# Substitutions in a nanobody against a DUF3791 domain-containing protein

The starting design is a 116-residue nanobody modelled against a DUF3791 domain-containing protein from Bacillota. Its three complementarity-determining regions (CDRs) rest on a largely helical surface and on the target's C-terminal tail. All structures and all gains or losses in binding described here come from computation, and none has been checked by experiment.

Target sequence: MMTANPILLQKKYARVIECFAKQQGLSLDEALGLFYHSEVYQLMRDGVSDMHCMSDLYLVEELRLEYTEKFLKNCQ

Starting nanobody: QLQLVESGGGLVQAGGSMRLSCAASGTITLYEMGWHRQAPGKQRELVAKILLRKIFYDDSVKGRFTISRDNTKNTVYLQMNSLKVEDTAVYYCAATSPDSDDADYWGQGTQVTVSS

Folding the sequences together gives this model.
Amino acid sequence: MMTANPILLQKKYARVIECFAKQQGLSLDEALGLFYHSEVYQLMRDGVSDMHCMSDLYLVEELRLEYTEKFLKNCQ
Amino acid sequence: QLQLVESGGGLVQAGGSMRLSCAASGTITLYEMGWHRQAPGKQRELVAKILLRKIFYDDSVKGRFTISRDNTKNTVYLQMNSLKVEDTAVYYCAATSPDSDDADYWGQGTQVTVSS
Repeated sequence: MMTANPILLQKKYARVIECFAKQQGLSLDEALGLFYHSEVYQLMRDGVSDMHCMSDLYLVEELRLEYTEKFLKNCQ
Repeated sequence: QLQLVESGGGLVQAGGSMRLSCAASGTITLYEMGWHRQAPGKQRELVAKILLRKIFYDDSVKGRFTISRDNTKNTVYLQMNSLKVEDTAVYYCAATSPDSDDADYWGQGTQVTVSS
């Protein structure tokens, strides 16, 4: 079983935020805001289902999908 | 606290065009921005919404209405073409924050009246 190293986890957050910002055309401050409000961040922080161990690219895609799914849900 | 102010409503002939504007008091890039309308005696309904690169239109307005935004002006627009009498309603701008399921902020509404 792996436990999250706090320093490595913070560096991982930074990489995911930067990649998401570039992908979505956001400033780093905007991407940071979206990331820290996300369920993806909460799962990484809490170690749920080893989410913190997933690749940077996987997590960026999960973050994108989270906001897409929320958008489709609110169409009702 | 985000404040929303609609403008651009009024009276227009059927078949005509009108553009609504929604000016926000702050940055709207992370917000889901939407237009809703409420006709007399009816429930308020979603017309269109936009978040990042995703756009949704109600089937009753698809092909006739266009939602857009200008992030440099913190403004959302609704371009309404080929207007019908059935489009007559009070139109509301709404904003949903990233951590909310429902719209957090609403404008006061602007009346759109389409005459035959």

Numbering runs sequentially along each chain and follows no antibody scheme. Residues belong to the nanobody unless marked as the target's.

The interface centers on target F71, a helical residue surrounded by E32 of CDR1 and by K49, L51, K54 and F56 of CDR2. K49 also hydrogen-bonds to its backbone. To one side, L30 lies against target E30 and L34, and L52 against target L26. In CDR3, P98 touches target H37, while backbone hydrogen bonds link the loop to target K70 and N74. Framework residue L46 meets the tail at target C75.

Each mutant is compared with the parent sequence, meaning the best design up to that point.

## L52->N and P98->D

The mutant combining L52->N and P98->D ranks worse than the starting design. Nonpolar side chains that lay against target L26 and H37 become polar or charged, which may make them costly to bury. The mutant cannot be placed reliably on the target, so its new contacts are unknown.

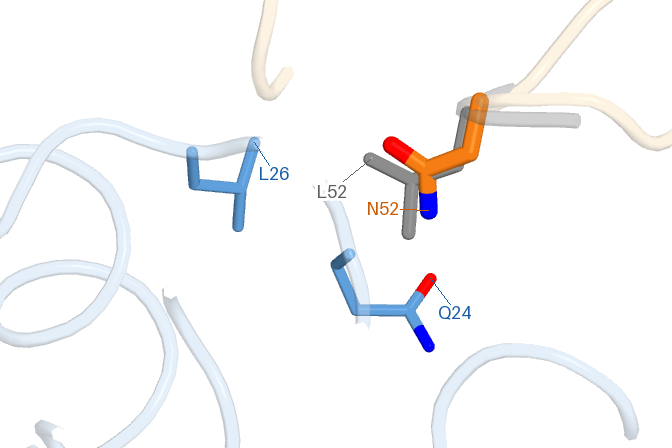
L52->N is overlaid on the earlier pose near target Q24 and L26, with the old side chain gray, the new one orange and target residues blue. In every panel, a dashed line is a polar contact in that particular model; the text follows the consensus of the predictions, so the two can differ.

## L52->D and D99->F

Together, L52->D and D99->F are predicted to diminish binding. Aspartate puts a charge where leucine met target L26, and phenylalanine adds bulk where D99 only grazed target H37 and K70. Either could be responsible, and no dependable model of the complex emerges.

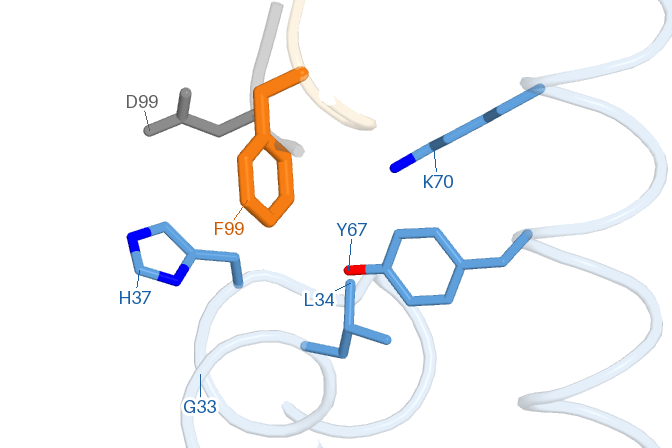
D99->F is shown with target G33, L34, H37, Y67 and K70.

## L30->V

The predicted effect of L30->V is negative. Valine is still hydrophobic, but it is shorter and branches closer to the backbone. It may fail to reach target E30 and L34 as leucine does, although the mutant's placement is too uncertain to show this.

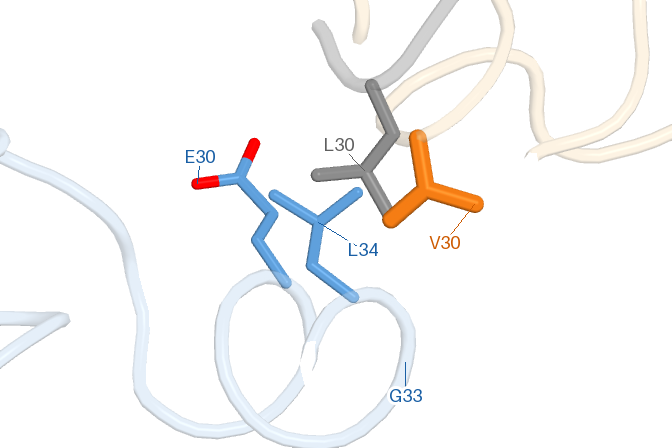
L30->V is shown beside target E30, G33 and L34.

## P98->H

P98->H is expected to hurt. Proline rests on target H37 and has a backbone hydrogen bond with target K70, whereas the histidine mutant has no well-defined position on the target. Because proline's ring restricts the backbone, its loss may loosen CDR3.

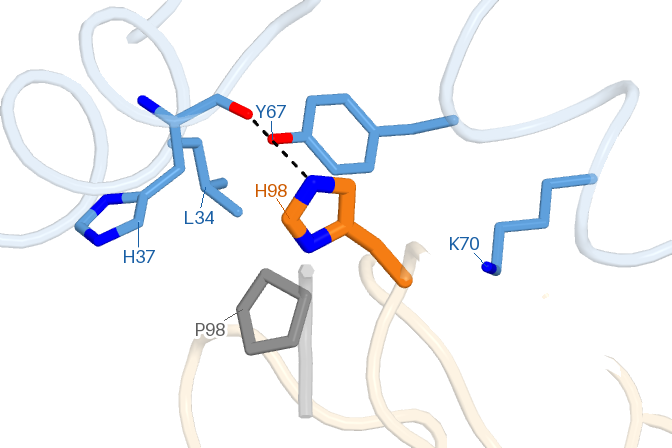
P98->H appears with target L34, H37, Y67 and K70.

## E32->Y

E32->Y ranks worse. An aromatic ring might seem a better neighbor than glutamate for target F71, yet the mutant yields no trustworthy complex. Tyrosine may be too large for a space shared with CDR2.

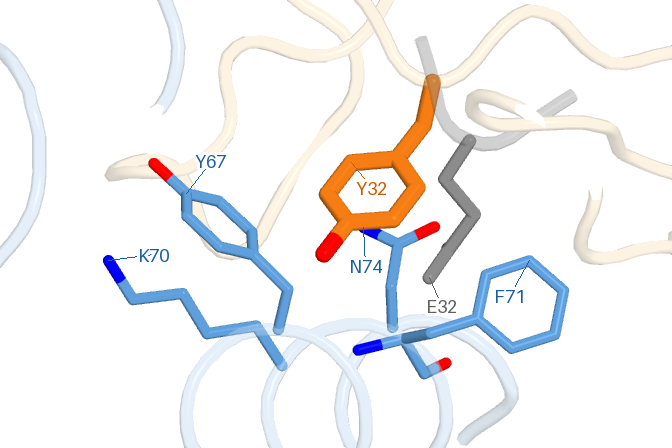
E32->Y is drawn with target Y67, K70, F71 and N74.

## L30->R and K54->L

The pair L30->R and K54->L is predicted to be harmless but no improvement, and is not kept. R30 lies against target L34 and H37, where leucine met target E30 and L34. L54 retains the contact with target F71 and adds target T68. Elsewhere, L52 gains target Y67 while L46 loses target C75. Arginine's long hydrocarbon stem may stand in for leucine, which would fit a need for reach at position 30.

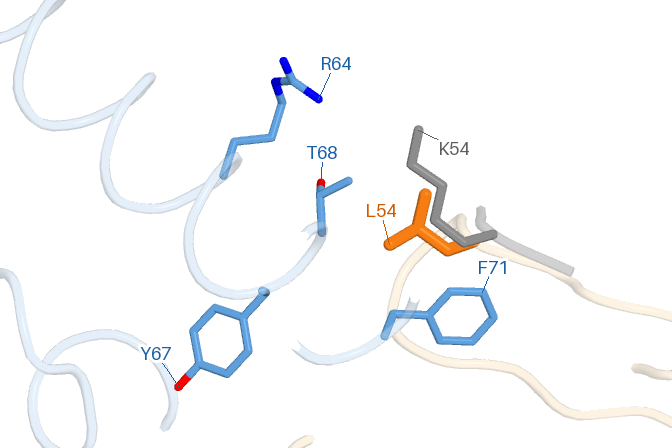
K54->L is shown with target R64, Y67, T68 and F71.

## E32->S and P98->I

Combining E32->S with P98->I is predicted to be harmful. Serine offers target F71 less surface than glutamate does, and isoleucine lacks the ring that constrains the loop beside target H37. Both explanations are tentative, since the mutant's binding geometry is unresolved.

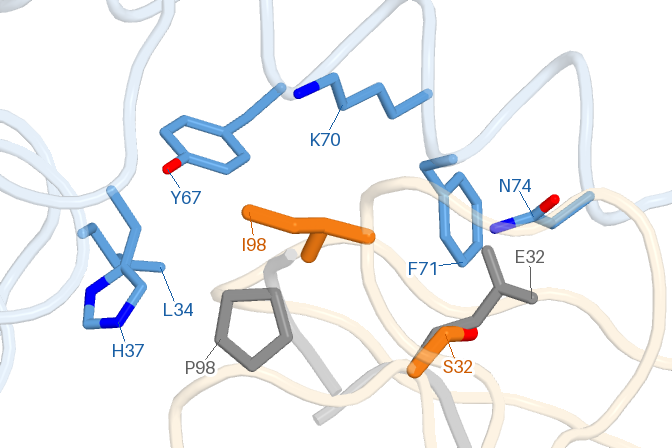
P98->I and E32->S appear with target L34, H37, Y67, K70, F71 and N74.

## K54->N and D99->G

With K54->N and D99->G, the mutant ranks far better and becomes the parent sequence. N54 touches target F71, as lysine did. D99 only brushed the target, but G99 forms a backbone hydrogen bond with target K73.

The surrounding contacts shift as well. L51 and L52 both reach target Y67, and R53 hydrogen-bonds to the backbone of target Q23. P98 and S100 give up their backbone bonds to target K70, and L46 leaves target C75. Glycine's flexibility may let CDR3 settle differently and bring CDR2 closer, but the two substitutions cannot be credited separately.

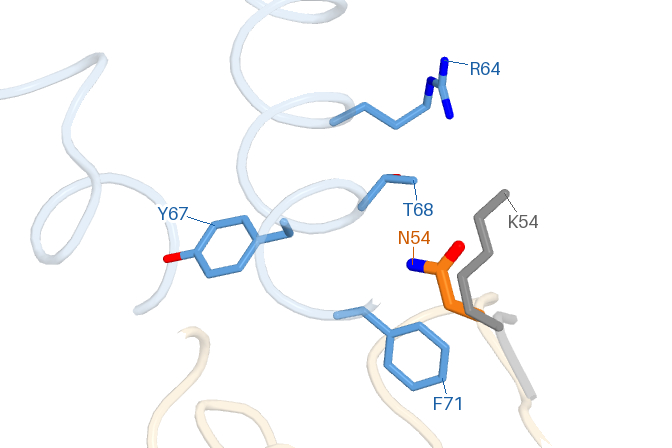
K54->N is shown with target R64, Y67, T68 and F71.

## R53->T and F56->Y

The predicted effect of R53->T with F56->Y is about neutral, so the parent sequence stands. Threonine loses arginine's hydrogen bonds to the backbone of target Q23 and Q24, while Y56 covers target F71 and C75 as phenylalanine did. Either those bonds contribute little or tyrosine offsets their loss.

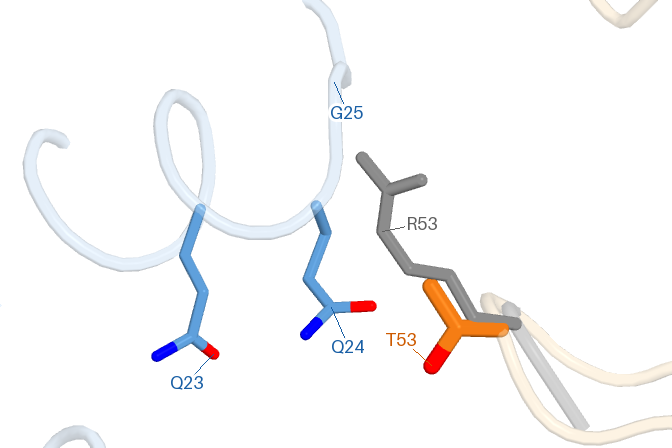
R53->T is drawn beside target Q23, Q24 and G25.

## K49->I and I50->V

K49->I with I50->V is predicted to diminish binding greatly. K49 lies against target F71 and donates a hydrogen bond to its backbone, which an isoleucine side chain cannot do. I50 hardly touches the target, making the lost lysine the likelier cause, though valine could disturb the nanobody's own packing. No reliable complex is available to settle the matter.

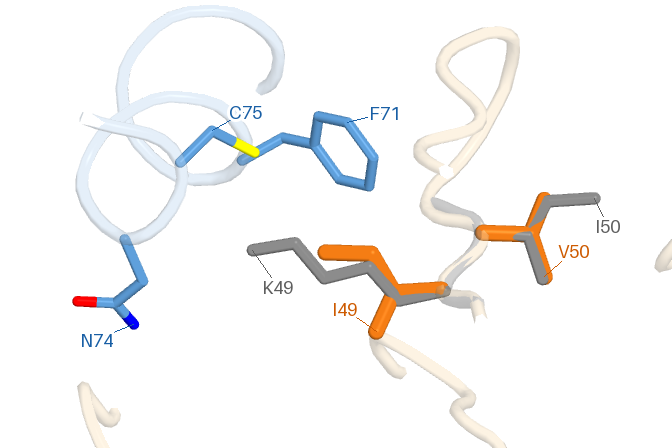
K49->I and I50->V are overlaid on the earlier pose with target F71, N74 and C75.

## L52->T and S100->T

The mutant carrying L52->T and S100->T ranks worse. T100 preserves the backbone hydrogen bond with target N74. T52, however, only skims target Q24, L26 and L34, where leucine sat against target L26 and Y67. Lost hydrophobic packing is the probable cause, in keeping with the earlier polar substitutions at position 52.

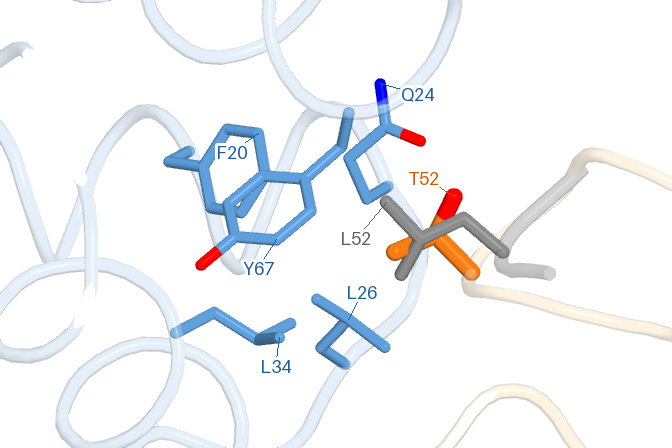
L52->T appears with target F20, Q24, L26, L34 and Y67.

## I55->T and D101->F

I55->T and D101->F together are expected to hurt badly. D101 forms a salt bridge with target K73 in the parent sequence, and phenylalanine removes the necessary charge. I55 has only a glancing contact with target F71, but may support the shape of CDR2. The mutant cannot be positioned with confidence, leaving both explanations open.

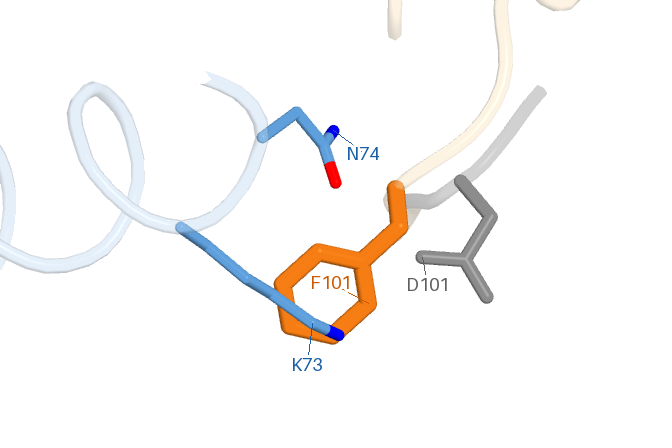
D101->F is overlaid on the earlier pose beside target K73 and N74.

## E32->I and A103->V

E32->I and A103->V together are predicted to boost binding, and both pass into the parent sequence. I32 keeps the contact with target F71 and adds target N74. V103 rests on target Q76, whereas alanine had no steady partner. K49 also gains a hydrogen bond to target N74, and D101 a backbone bond with target Q76. A medium-sized hydrophobic residue plausibly suits the target's phenyl ring better than a carboxylate does, while valine extends the packing along the tail.

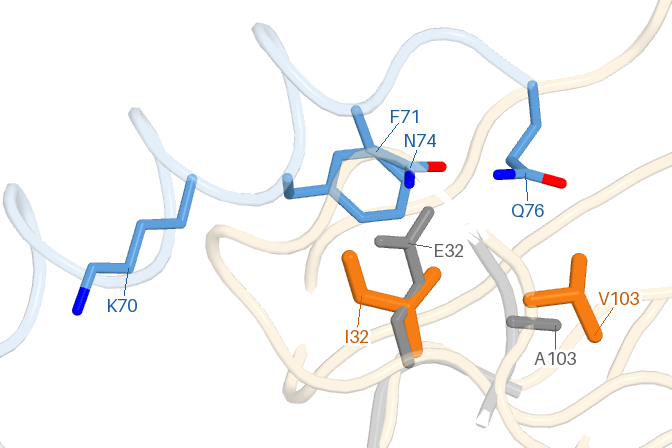
E32->I and A103->V are shown with target K70, F71, N74 and Q76.

## L51->F and R53->G

For L51->F with R53->G, the predicted effect is negative. F51 retains target Y67 and F71 and adds target L34, but glycine loses the backbone bonds to target Q23 and Q24. L52 trades target Y67 for target L34, and D101 loses its bond with target Q76. The larger ring may displace its neighbor, or glycine may slacken CDR2.

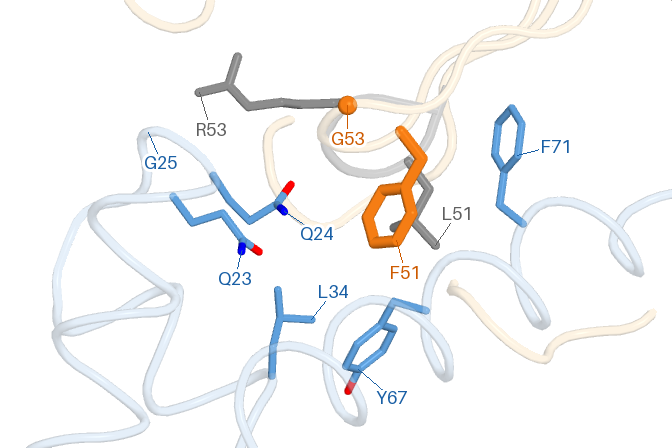
L51->F and R53->G appear with target Q23, Q24, G25, L34, Y67 and F71.

## L51->T and P98->Q

The combination of L51->T and P98->Q ranks far worse. In the parent sequence, L51 touches target Y67 and F71, and P98 touches target Y67 and K70. Polar replacements probably weaken this nonpolar cover around the target's tyrosine, although the mutant gives no credible structure of the complex to inspect.

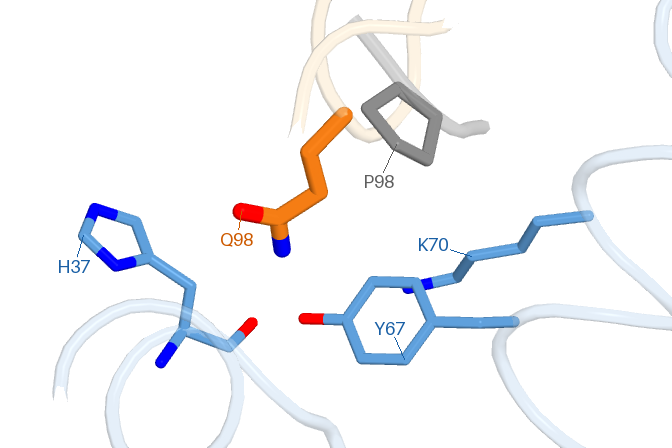
P98->Q is overlaid on the earlier pose with target H37, Y67 and K70.

## L51->V

L51->V alone is predicted to be very harmful. Leucine spans target Y67 and F71, and with valine no convincing binding arrangement is found. Since both side chains are hydrophobic, the result suggests that length and shape matter here.

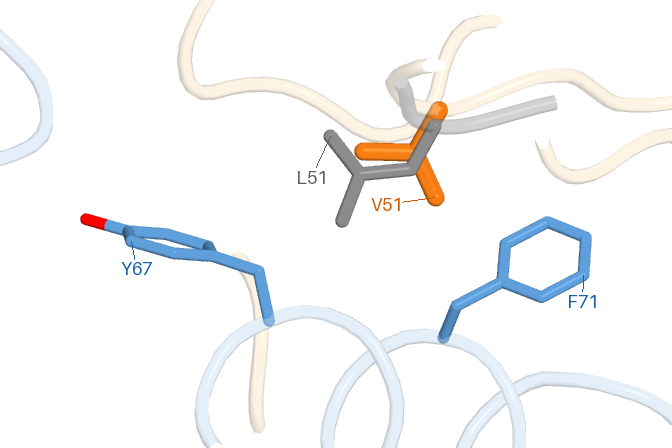
L51->V is drawn beside target Y67 and F71.

## I32->F and D102->H

I32->F with D102->H has a strongly negative predicted effect. F32 keeps target F71 and N74 and adds target K70, while H102 loses aspartate's faint contact with target Q76. L30 also leaves target G33, and D101 loses its bond with target Q76. As with tyrosine earlier, a ring at position 32 may crowd the interface, though the change at 102 could contribute.

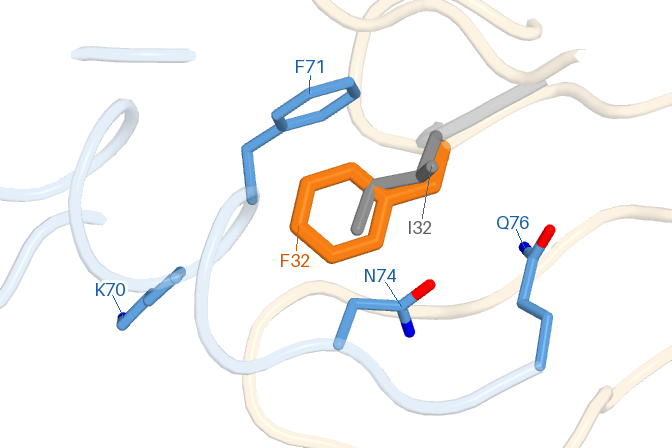
I32->F is shown with target K70, F71, N74 and Q76.

## R53->L and N54->Y

The mutant with R53->L and N54->Y ranks far worse. Y54 still touches target T68 and F71 and adds a hydrogen bond to the former, but L53 loses the bonds to target Q23 and Q24. Farther away, T29 and K49 lose hydrogen bonds to target E30 and N74, respectively, and L46 leaves target Q76. Losing R53 was tolerated in the threonine mutant, so bulky tyrosine or a poorly buried leucine may be shifting the whole nanobody.

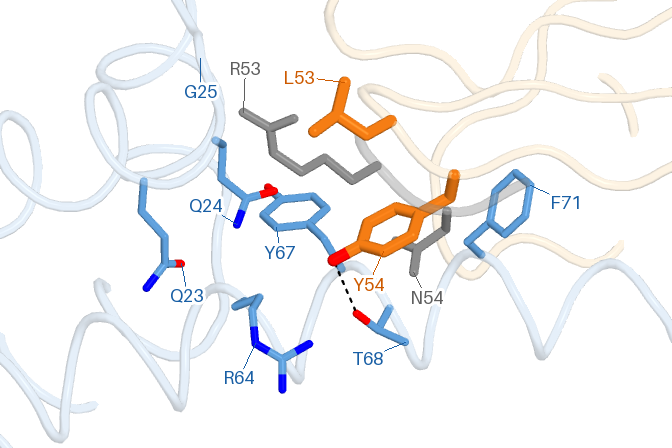
N54->Y and R53->L appear with target Q23, Q24, G25, R64, Y67, T68 and F71.

## T96->V

T96->V is predicted to be helpful and is kept. Threonine at this CDR3 position only grazed target N74 and Q76, whereas valine sits against target Q76. Framework residue H36 gains a hydrogen bond to that glutamine as D101 loses its own, and S100 gains a backbone bond with target N74. Exchanging a hydroxyl for a methyl group changes size very little, so the benefit probably comes from a less polar surface under the tail.

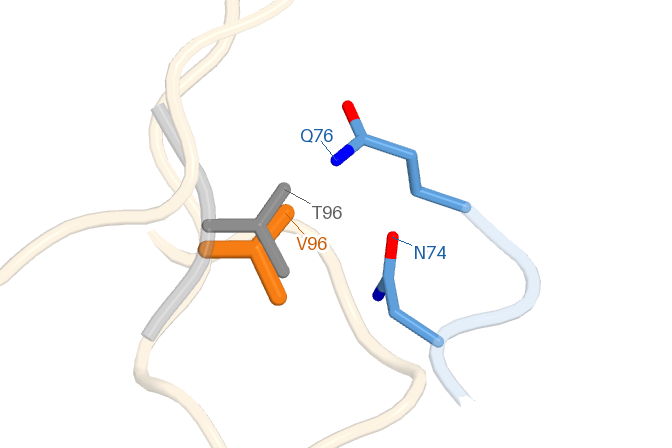
T96->V is drawn beside target N74 and Q76.

## The resulting design

The best design carries E32->I, K54->N, T96->V, D99->G and A103->V. It ranks far better than the start, and its interface is predicted with confidence.

Final nanobody: QLQLVESGGGLVQAGGSMRLSCAASGTITLYIMGWHRQAPGKQRELVAKILLRNIFYDDSVKGRFTISRDNTKNTVYLQMNSLKVEDTAVYYCAAVSPGSDDVDYWGQGTQVTVSS

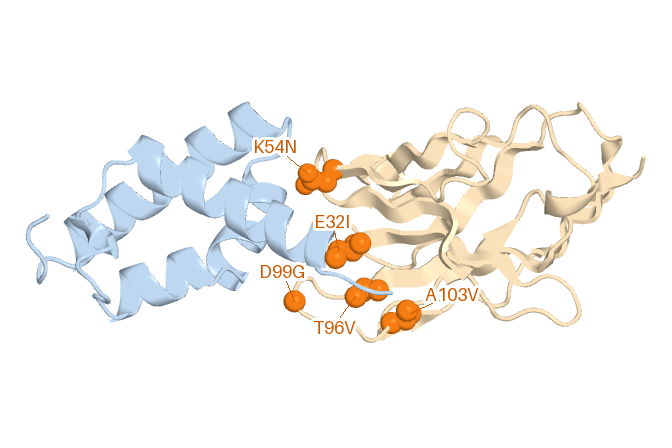
The final complex is shown with the target pale blue, the nanobody pale orange and the side chains that differ from the start as orange spheres.

## What the target wants from a binder

The predictions favor closely fitted hydrophobic side chains around target Y67 and F71: isoleucine at 32, leucine at 51 and 52, an aromatic ring at 56 and proline at 98. Position 30 appears to need a long side chain to reach target L34, and valines at 96 and 103 suit the tail at target Q76.

Around this core, the favored design uses K49 to hydrogen-bond to the backbone of target F71 and N74. It retains D101 and pairs a compact asparagine at 54 with glycine at 99. The hydrogen bonds from R53 seem more dispensable.

The predictions argue against shortening L30 or L51, making position 52 polar, replacing P98, or placing an aromatic ring at 32. Mutants that lose K49 or carry rings at 51, 54 or 101 also rank worse, although those substitutions, like the ones at 52, occur only alongside a second change.